# Self-test: mutations in an antibody Fv against a PqqD family protein

The target is a bacterial PqqD family protein.

Target sequence: MGDVTGLDATYARDPDFVSRRIADEVIVLPIRKNLGDLESIYTLNEVGARIWELFDGRRSLREIRDILTSEYEVTAQAATGDLAMFVEHLTAIGALTAMER

Starting antibody Fv, with H: for the heavy chain, L: for the light chain, and each chain numbered sequentially: VH: EVQLVESGGGLVQPGGSLRLSCAASGFSVSNDAIHWVRQAPGKGLEWVAYIDLVNDRTSYADSVKGRFTISADTSKNTAYLQMNSLRAEDTAVYYCARTRIEKLDGFGSATTLGMDYWGQGTLVTVSS VL: DIQMTQSPSSLSASVGDRVTITCRASQSISDEVAWYQQKPGKAPKLLIYSTDTLYSGVPSRFSGSRSGTDFTLTISSLQPEDFATYYCQQWDIFKWTFGQGTKVEIK

The predicted pose of the binder on its target:
Amino acid sequence: MGDVTGLDATYARDPDFVSRRIADEVIVLPIRKNLGDLESIYTLNEVGARIWELFDGRRSLREIRDILTSEYEVTAQAATGDLAMFVEHLTAIGALTAMER
Amino acid sequence: EVQLVESGGGLVQPGGSLRLSCAASGFSVSNDAIHWVRQAPGKGLEWVAYIDLVNDRTSYADSVKGRFTISADTSKNTAYLQMNSLRAEDTAVYYCARTRIEKLDGFGSATTLGMDYWGQGTLVTVSS
Amino acid sequence: DIQMTQSPSSLSASVGDRVTITCRASQSISDEVAWYQQKPGKAPKLLIYSTDTLYSGVPSRFSGSRSGTDFTLTISSLQPEDFATYYCQQWDIFKWTFGQGTKVEIK
């Protein structure tokens, strides 16, 4: 389960990952892997690609949630849950890094 | 237990057609990708095609594009390779193989690119 | 298209030898390179994926590494059961390409 209470948290894309847009999707690739961290490539759909782009080290999860509710037909509660799971997956593989405040 | 079993190989004349089957067990073809890889007698491995029903994607080697079609039937848990306009250079043992896919709950998927399970192959001979 | 050039095409070695097989990519590629072992009359078996991740059940004498566009499979101490042909394989945007193979013969 992601950290729902962490809506003020800020995440940045890890510099050891690159992304390439192909049509409405984004493919996220490691430049290098750390032992035990990475076994896969990641194909993000349109929504996932948008969220990925918003991880800039400056926007909080709350700001990203608000952007998602303004751009998509989704409740704030559903967007929070989806965002928490997305962050959990990406931090587990090392593609996102939490920023200190 | 994950298994892949190929069938449908045989002798066919140049210009002919043949359909190969890859019956899967121990996983669903709707959840992982299936590849066809061939090996001509005494030669190396050549990737042929792949189907990924999670991402609704297929891809083909240039050597077969336009002649071969990969498909799957989830109700039978089976992938297929329809081979048309066969040529002598298509003579090979045809293997099916799996790569794993993990869904990312509405945002995409993660694919492990090693082919972890292989069938034992089915021989296709294209000869007059 | 990306080509993977394996060297050597064949080698002979004794039990206990350190064996190194190299695949060179024709251009810069990701770490998504796999290595397979194939014995005569059998389907290939996955040994290593993502350059250096050992597949489950594969003996620890097998290892993988990378330097630039050169990917290397190493067998630290060759065993009689390692007589086989070895293939590298790369991925580039949903196309897979195998090297030509390296036949390892045990003296």
């Amino acid at each position: 389960m992601g950290d729902v209470t962490g809506l003020d948290a800020t995440y940045a894309r890890d510099p050891d990952f690159v992304s390439r847009r192909i049509a409405d999707e984004v493919i996220v690739l490691p430049i290098r892997k750390n032992l035990g961290d990475l076994e896969s490539i990641y194909t993000l759909n349109e929504v996932g690609a948008r969220i990925w782009e918003l991880f800039d080290g400056r926007r909080s999860l709350r700001e990203i949630r608000d952007i998602l509710t303004s751009e998509y037909e989704v409740t704030a509660q559903a967007a929070t849950g989806d965002l928490a799971m997305f962050v959990e997956h990406l931090t587990a593989i090392g593609a996102l890094t939490a920023m200190e405040r | 237990e994950v298994q892949l079993v190929e069938s449908g190989g045989g002798l066919v004349q140049p210009g002919g057609s043949l359909r190969l089957s890859c019956a899967a067990s121990g996983f669903s073809v709707s959840n992982d990708a299936i590849h066809w890889v061939r090996q001509a007698p005494g030669k190396g491995l050549e990737w042929v095609a792949y189907i990924d029903l999670v991402n609704d994607r297929t891809s083909y080697a240039d050597s077969v594009k336009g002649r071969f079609t990969i498909s799957a039937d989830t109700s039978k848990n089976t992938a297929y390779l329809q081979m048309n306009s066969l040529r002598a250079e298509d003579t090979a043992v045809y293997y099916c193989a799996r790569t794993r896919i993990e869904k990312l709950d509405g945002f995409g998927s993660a694919t492990t690119l090693g082919m972890d399970y292989w069938g034992q192959g089915t021989l296709v001979t294209v000869s007059s | 298209d990306i080509q993977m050039t394996q060297s050597p095409s064949s080698l002979s070695a004794s039990v206990g030898d350190r064996v190194t097989i190299t695949c060179r990519a024709s251009q810069s590629i990701s770490d998504e390179v796999a290595w397979y072992q194939q014995k005569p009359g059998k389907a290939p078996k996955l040994l290593i994926y993502s350059t250096d991740t050992l597949y489950s059940g594969v003996p620890s004498r097998f290892s993988g590494s990378r330097s630039g566009t050169d990917f290397t499979l190493t067998i630290s101490s060759l065993q009689p059961e390692d007589f086989a042909t070895y293939y590298c394989q790369q991925w580039d945007i949903f196309k897979w390409t195998f090297g030509q193979g390296t036949k390892v013969e045990i003296k």

Every structure and every change in binding described here is computed, not measured; the effects are plausible, but they remain predictions.

## H:G106P

The starting design is the first template. In this mutant, H:Gly106 in CDR-H3 becomes proline. What happens to predicted binding?

Result: The H:G106P mutant is predicted to bind far more tightly, and it becomes the new template. The backbone hydrogen bond from position 106 to the target's Asn45 survives, and the proline ring adds contact with Asp82. Nearby, H:Asp105 gains hydrogen bonds to Tyr42 and His89 and touches Phe86, while H:Ala110 loses its contact with Tyr42. A likely reason is that proline offers a nonpolar surface where glycine has no side chain at all.

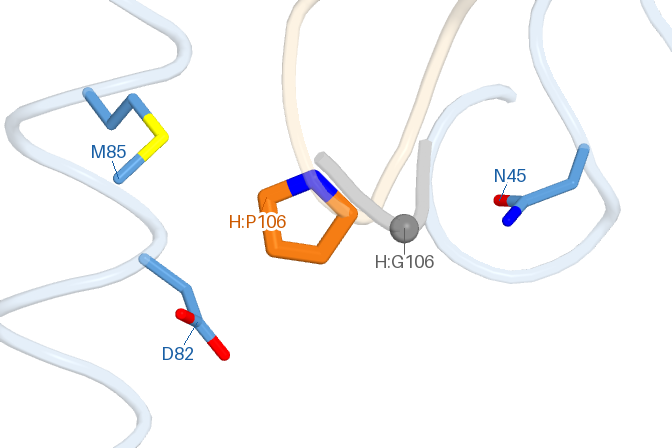
Close-up of H:G106P near the target's Asn45, Asp82 and Met85, with the old side chain in gray, the new one in orange and target residues in blue. Throughout, dashed lines are the polar contacts of just the one model drawn; the discussion ignores those that don't recur across predictions.

## L:D31K

L:Asp31 lies in CDR-L1. If a mutant carries lysine there, does it match the template?

Result: No, the L:D31K mutant is predicted to bind more weakly, so the template stays. In the template, L:Asp31 rests against the target's Lys33. The new lysine makes no lasting contact with the target. Charge probably matters here: an acidic side chain suits a basic neighbor, whereas two lysines repel each other.

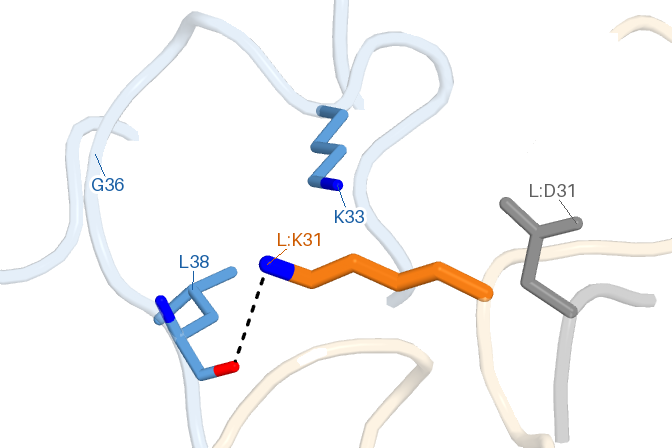
Close-up of L:D31K, drawn with the target's Lys33, Gly36 and Leu38.

## H:K103L

H:Lys103 sits early in CDR-H3. What does exchanging it for leucine do?

Result: With H:K103L, the mutant is predicted to bind far more weakly, and the template is kept. The contacts do not explain this. H:Lys103 has no consistent contact with the target to lose, and the mutant's placement is too uncertain for new contacts to be read. The mutation swaps a charged side chain for a nonpolar one, but how that leads to so large a loss is unclear.

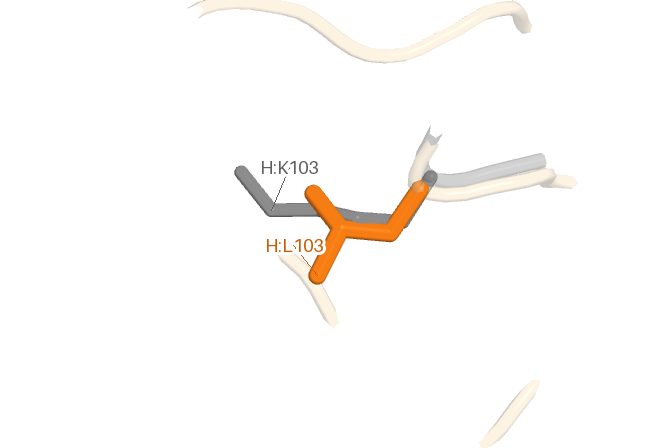
Close-up of H:K103L, where no target residue is close enough to be drawn.

## H:G108D with H:T111S

Two CDR-H3 residues change together: H:Gly108 becomes aspartate and H:Thr111 becomes serine. How does the pair fare?

Result: The mutant combining H:G108D and H:T111S is predicted to bind far more weakly, so the template is unchanged. H:Gly108 lies lightly against the target's Tyr42, Thr43 and Leu44, while H:Thr111 shares a backbone-to-backbone hydrogen bond with Ile41. The mutant has no reliably modelled interface to compare. A charged aspartate may be a poor match for the mostly nonpolar surroundings of position 108, but the two mutations cannot be separated.

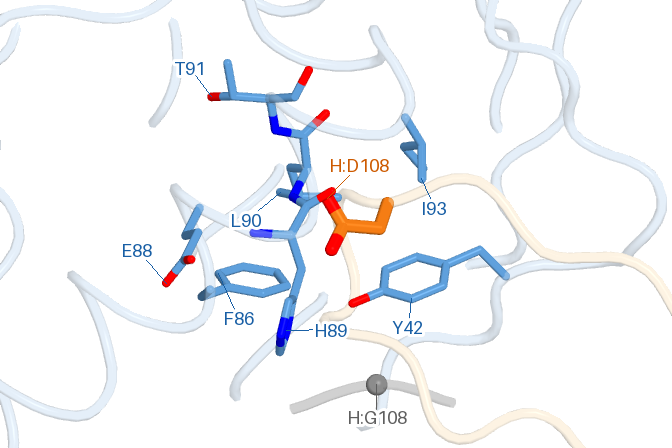
Close-up of H:G108D laid onto the earlier design's pose, with the target's Tyr42, Phe86, Glu88, His89, Leu90, Thr91 and Ile93.

## L:Y49A

L:Tyr49 is a framework residue, outside the CDR loops. Can alanine stand in for it?

Result: Not according to the prediction: the L:Y49A mutant is expected to bind more weakly, and the template remains. L:Tyr49 makes a light contact with the target's Glu39, and alanine makes no stable one. Size offers a simple explanation, since alanine is probably too small to replace the tyrosine's reach.

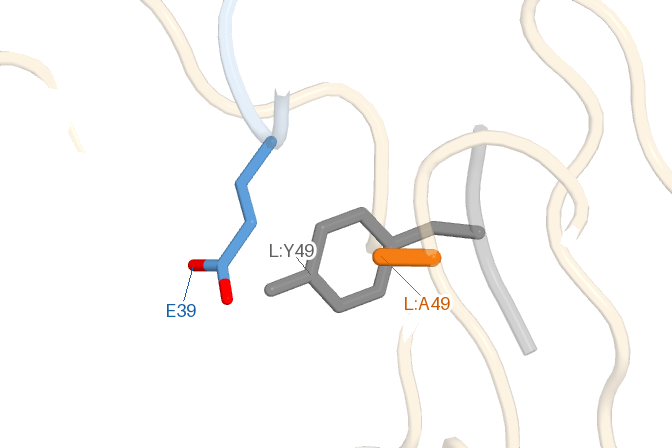
Close-up of L:Y49A beside the target's Glu39.

## L:T53H with L:I93M

This mutant changes L:Thr53 in CDR-L2 to histidine and L:Ile93 in CDR-L3 to methionine. Is there a net effect?

Result: Hardly any. The mutant with L:T53H and L:I93M is predicted to bind about as tightly as the template, which is retained. Position 53 touches the target's Glu39 before and after. At position 93, isoleucine contacts Ile22, and methionine keeps that contact while adding Arg20. Both side chains at 93 are nonpolar, which may be why the swap is tolerated; the extra contact brings no visible benefit.

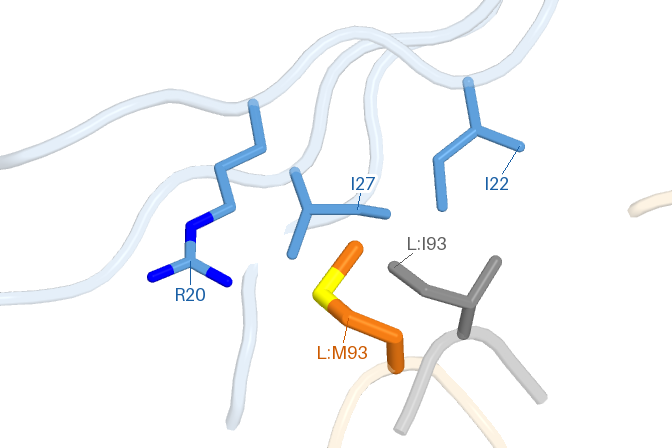
Close-up of L:I93M with the target's Arg20, Ile22 and Ile27.

## H:L104I with L:D92N

H:Leu104 in CDR-H3 becomes isoleucine, and L:Asp92 in CDR-L3 becomes asparagine. Are such modest swaps harmless?

Result: The mutant bearing H:L104I and L:D92N is predicted to bind far more weakly, so the template holds. H:Leu104 touches the target's Tyr42 and His89 and makes a backbone hydrogen bond to His89. L:Asp92 forms a salt bridge with Arg20. No dependable contacts can be read for the mutant. Neutral asparagine cannot keep a salt bridge, which may contribute, but the share of each mutation is unknown.

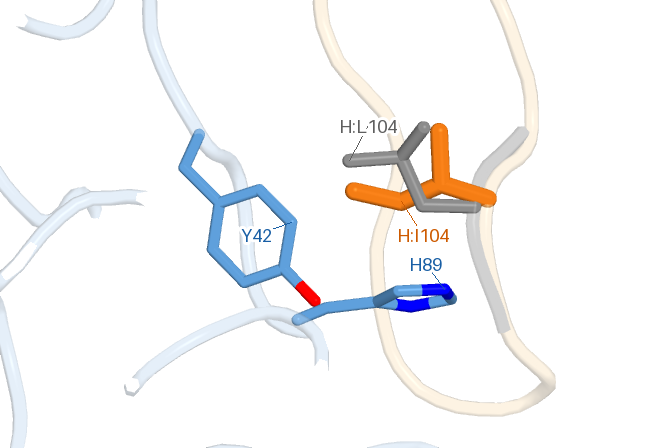
Close-up of H:L104I near the target's Tyr42 and His89.

## H:D105Y

H:Asp105 lies in CDR-H3. What follows when it becomes tyrosine?

Result: The H:D105Y mutant is predicted to bind far more weakly, leaving the template in place. H:Asp105 hydrogen-bonds to the target's Tyr42 and His89 and also touches Met85, Phe86 and His89. The tyrosine cannot be placed with confidence, so its own contacts are unknown. One plausible cause is the loss of the small acidic group that serves these polar partners.

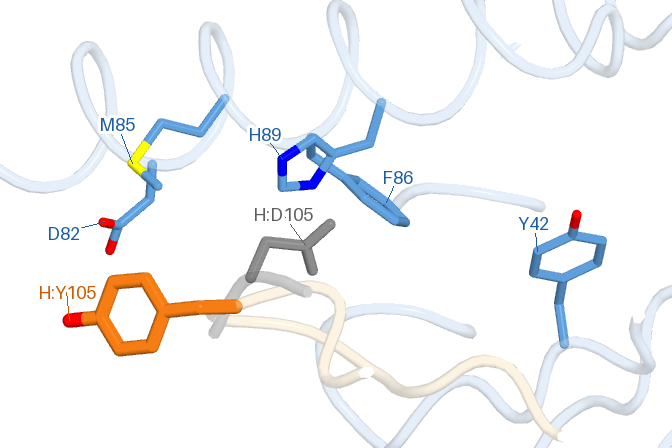
Close-up of H:D105Y with the target's Tyr42, Asp82, Met85, Phe86 and His89.

## H:S109H

H:Ser109 is in the middle of CDR-H3. Would histidine serve as well?

Result: It would not, by this prediction: the H:S109H mutant is expected to bind far more weakly, and the template carries on. H:Ser109 pairs with the target's Thr43 through a backbone-to-backbone hydrogen bond. The mutant's interface is not modelled reliably enough to show whether that bond persists. Histidine is much bulkier than serine, and perhaps there is too little room for it.

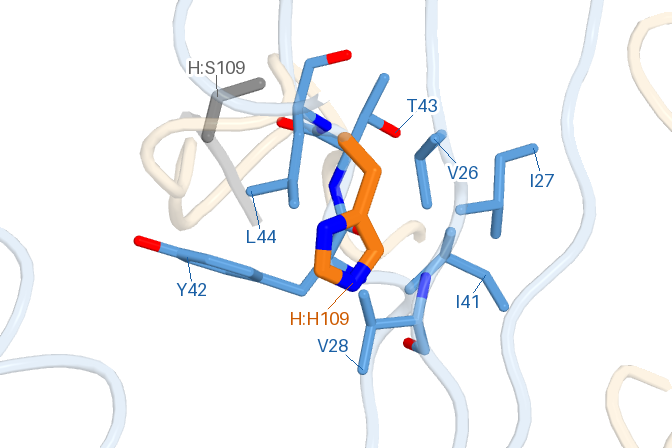
Close-up of H:S109H laid onto the earlier design's pose, with the target's Val26, Ile27, Val28, Ile41, Tyr42, Thr43 and Leu44.

## H:F107L

H:Phe107, also in CDR-H3, becomes leucine. Is another nonpolar side chain enough?

Result: The H:F107L mutant is predicted to bind far more weakly, so the template does not change. H:Phe107 has a backbone-to-backbone hydrogen bond with the target's Asn45, and it touches Val47, Gly48, Ile51, Asp82 and Phe86. For leucine, the model gives no trustworthy set of contacts. Leucine is smaller and not aromatic, so it may cover this broad surface less well.

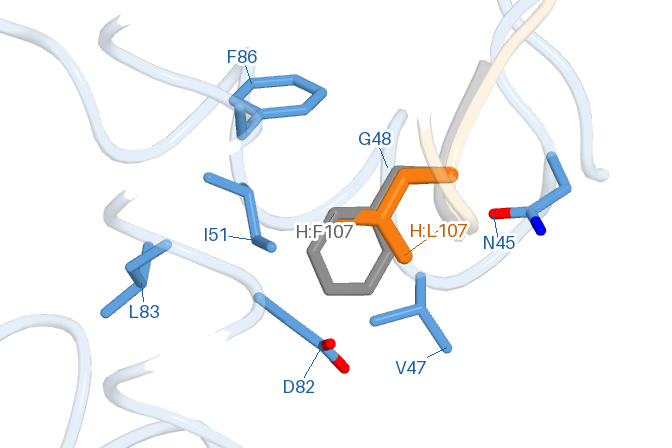
Close-up of H:F107L with the target's Asn45, Val47, Gly48, Ile51, Asp82, Leu83 and Phe86.

## H:F107I with L:D52E

Here H:Phe107 becomes isoleucine, while L:Asp52 in CDR-L2 becomes glutamate. What does the combination do?

Result: Together, H:F107I and L:D52E give a mutant predicted to bind more weakly, and the template is kept. Isoleucine retains the backbone bond to the target's Asn45 and the contacts with Gly48 and Phe86, but loses Val47, Ile51 and Asp82. L:Asp52 has a salt bridge with Lys33; glutamate only touches that lysine. H:Asp105 also loses its hydrogen bond to Tyr42 and its contacts with Met85 and Phe86, though H:Ala110 gains Tyr42. Isoleucine's smaller size may explain the lost contacts at 107, but the overall result belongs to the pair.

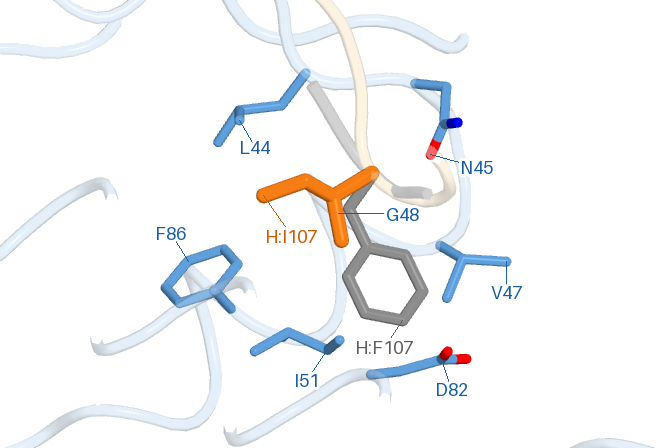
Close-up of H:F107I with the target's Leu44, Asn45, Val47, Gly48, Ile51, Asp82 and Phe86.

## H:F107G with L:S50R

This time H:Phe107 becomes glycine, and L:Ser50 in CDR-L2 becomes arginine. How does the mutant compare?

Result: The H:F107G and L:S50R mutant is predicted to bind far more weakly, so the template stands. It gives up the phenylalanine that touches the target's Val47, Gly48, Ile51, Asp82 and Phe86. It also replaces L:Ser50, whose side chain hydrogen-bonds to the backbone of Glu39. The new interface is too uncertain to describe. Glycine has no side chain to cover the surface phenylalanine occupies, a likely handicap, though arginine's part cannot be ruled out.

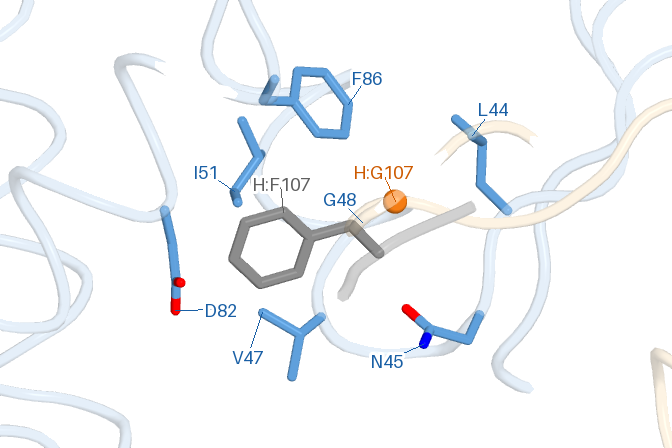
Close-up of H:F107G with the target's Leu44, Asn45, Val47, Gly48, Ile51, Asp82 and Phe86.

## H:G108I with L:I93D

H:Gly108 in CDR-H3 becomes isoleucine, and L:Ile93 in CDR-L3 becomes aspartate. Does the pair help or hurt?

Result: It helps: the mutant with H:G108I and L:I93D is predicted to bind more tightly and becomes the new template. Glycine's slight contacts give way to isoleucine resting against the target's Tyr42, Leu44, Phe86 and Leu90. L:Asp93 makes only slight contact with Arg20 and Ile22, where isoleucine touched Ile22 more fully. Elsewhere, H:Pro106 trades Asp82 for Met85, H:Ala110 gains Tyr42 and L:Tyr49 gains Glu39, but H:Asp105 loses its hydrogen bond to Tyr42 and its contact with Phe86. Isoleucine's nonpolar bulk probably suits its new neighbors, yet no mutant isolates its effect.

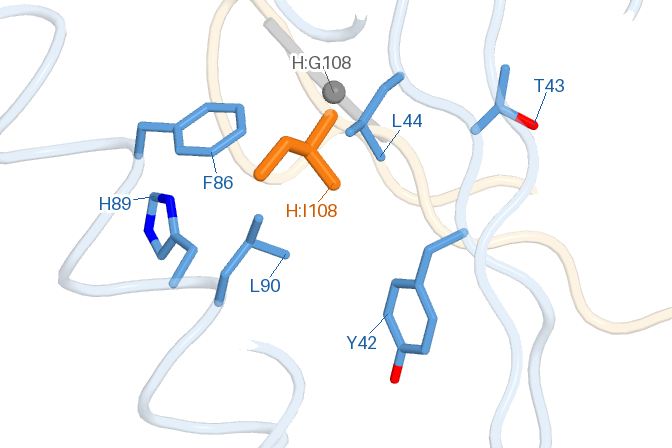
Close-up of H:G108I with the target's Tyr42, Thr43, Leu44, Phe86, His89 and Leu90.

## H:N55D with L:W91F

H:Asn55 in CDR-H2 becomes aspartate, and L:Trp91 in CDR-L3 becomes phenylalanine. Is the template matched?

Result: The mutant joining H:N55D and L:W91F is predicted to bind more weakly, so the template remains. H:Asn55 rests on the target's Thr43, whereas aspartate only grazes Thr43 and Glu25. At position 91, both aromatic side chains touch Ile41. Placing a negative charge near Glu25 may be unfavorable, but the smaller ring at 91 could also matter.

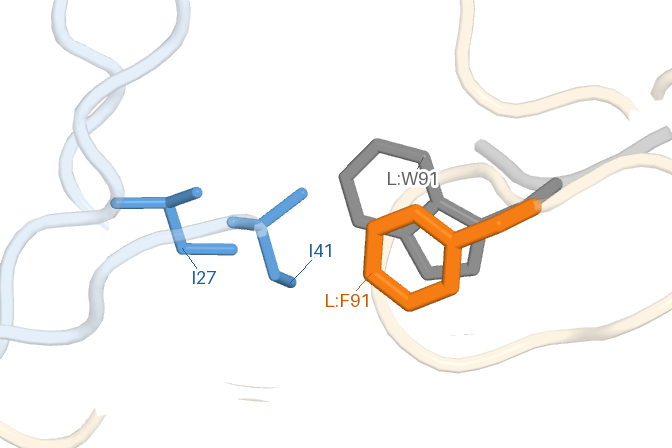
Close-up of L:W91F with the target's Ile27 and Ile41.

## L:F94L

L:Phe94 in CDR-L3 becomes leucine. How much does the aromatic ring matter?

Result: Apparently a great deal: the L:F94L mutant is predicted to bind far more weakly, and the template is retained. Phenylalanine touches the target's Ile22, Ile27 and Ile41; leucine keeps the first two but loses Ile41. Other losses are the H:Thr112 hydrogen bond to Ser40, the H:Leu113 contact with Ile41 and the L:Tyr49 hydrogen bond to Glu39. L:Asp31 gains contact with Lys33. Leucine's smaller size may account for the missing contact at 94.

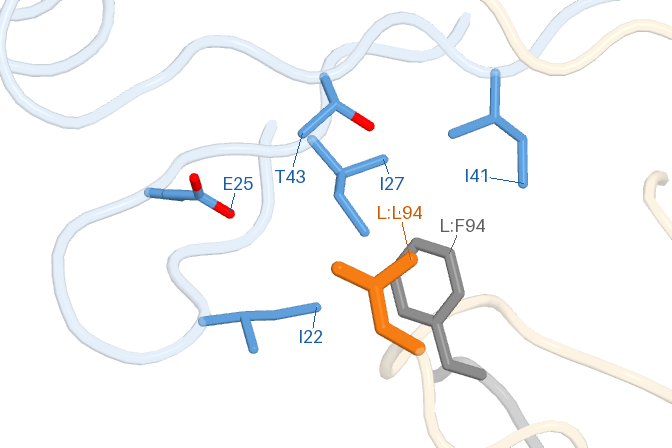
Close-up of L:F94L with the target's Ile22, Glu25, Ile27, Ile41 and Thr43.

## H:D105S with L:D31Q

Two aspartates change: H:Asp105 in CDR-H3 to serine, and L:Asp31 in CDR-L1 to glutamine. Can neutral polar side chains take over?

Result: The H:D105S and L:D31Q mutant is predicted to bind more weakly, so the template is unchanged. H:Asp105 touches the target's Met85 and His89 and hydrogen-bonds to His89; serine keeps only a faint contact with Met85. L:Asp31's slight contact with Lys33 disappears. H:Leu104 gains a backbone hydrogen bond to His89, and H:Phe107 gains Asn45 and Ile51, while L:Glu32 loses Ile41. Both mutations remove a negative charge, a plausible shared weakness, but their effects cannot be divided.

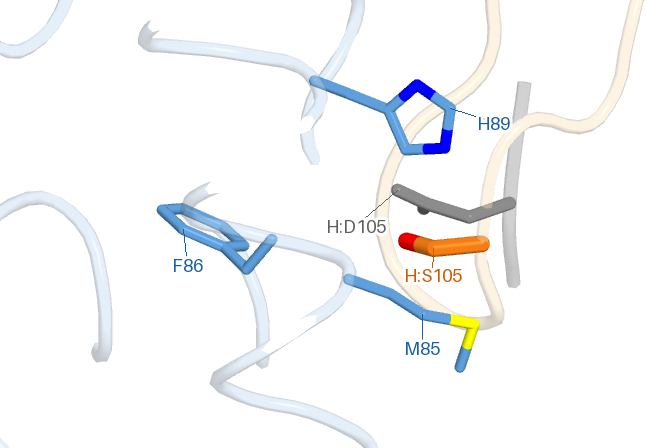
Close-up of H:D105S with the target's Met85, Phe86 and His89.

## H:L104Y with L:D93M

H:Leu104 in CDR-H3 becomes tyrosine, and L:Asp93 in CDR-L3 becomes methionine. Where does this leave binding?

Result: The mutant with H:L104Y and L:D93M is predicted to bind about as tightly as the template, which is kept. Tyrosine touches the target's Tyr42 and His89, just as leucine does. Methionine makes fuller contact with Arg20 and Ile22 than aspartate, and H:Thr111 gains Ile41. The preserved contacts at 104 fit the unchanged prediction, though opposing effects could also cancel.

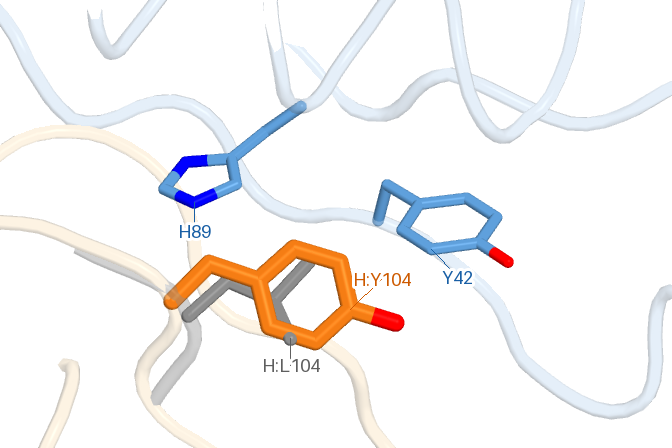
Close-up of H:L104Y near the target's Tyr42 and His89.

## The overall best design

The best design is the last template, carrying H:G106P, H:G108I and L:I93D. It is predicted to bind far more tightly than the starting design, with moderate confidence in its modelled interface.

Final design: VH: EVQLVESGGGLVQPGGSLRLSCAASGFSVSNDAIHWVRQAPGKGLEWVAYIDLVNDRTSYADSVKGRFTISADTSKNTAYLQMNSLRAEDTAVYYCARTRIEKLDPFISATTLGMDYWGQGTLVTVSS VL: DIQMTQSPSSLSASVGDRVTITCRASQSISDEVAWYQQKPGKAPKLLIYSTDTLYSGVPSRFSGSRSGTDFTLTISSLQPEDFATYYCQQWDDFKWTFGQGTKVEIK

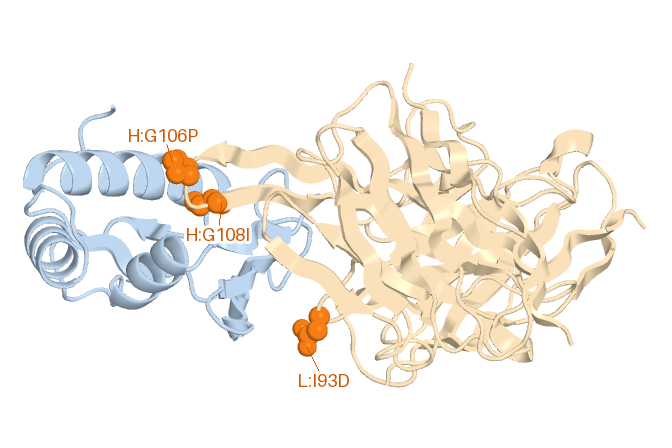
The whole final complex, with the target in pale blue, the binder in pale orange and the side chains that differ from the start as orange spheres.

## What this target wants from a binder

The predictions favor a CDR-H3 that carries most of the interface. Position H:107 calls for phenylalanine against the target's Val47, Gly48, Asp82 and Phe86: leucine alone fares far worse, and isoleucine and glycine also lose ground in paired mutants. H:106 favors proline. H:105 favors aspartate near His89, since tyrosine fails alone and serine fails in a pair. H:109 favors small serine over histidine.

At H:108, nonpolar isoleucine looks suited to Tyr42, Leu44, Phe86 and Leu90, while aspartate looks risky, but both were tried only in pairs. H:104 appears to accept leucine or tyrosine; the poor result with isoleucine is clouded by its partner. H:Lys103 is best kept, for reasons the contacts do not reveal.

On the light chain, the predictions favor phenylalanine at L:94 against the target's isoleucines, tyrosine at L:49 near Glu39, and an acidic residue at L:31 near Lys33. L:93 seems tolerant. The salt bridges from H:Arg57 to Glu25 and L:Asp52 to Lys33 look worth keeping, although the first is untested and the second was altered only alongside another mutation. Above all, the predictions advise against shrinking the key aromatic residues or placing like charges together.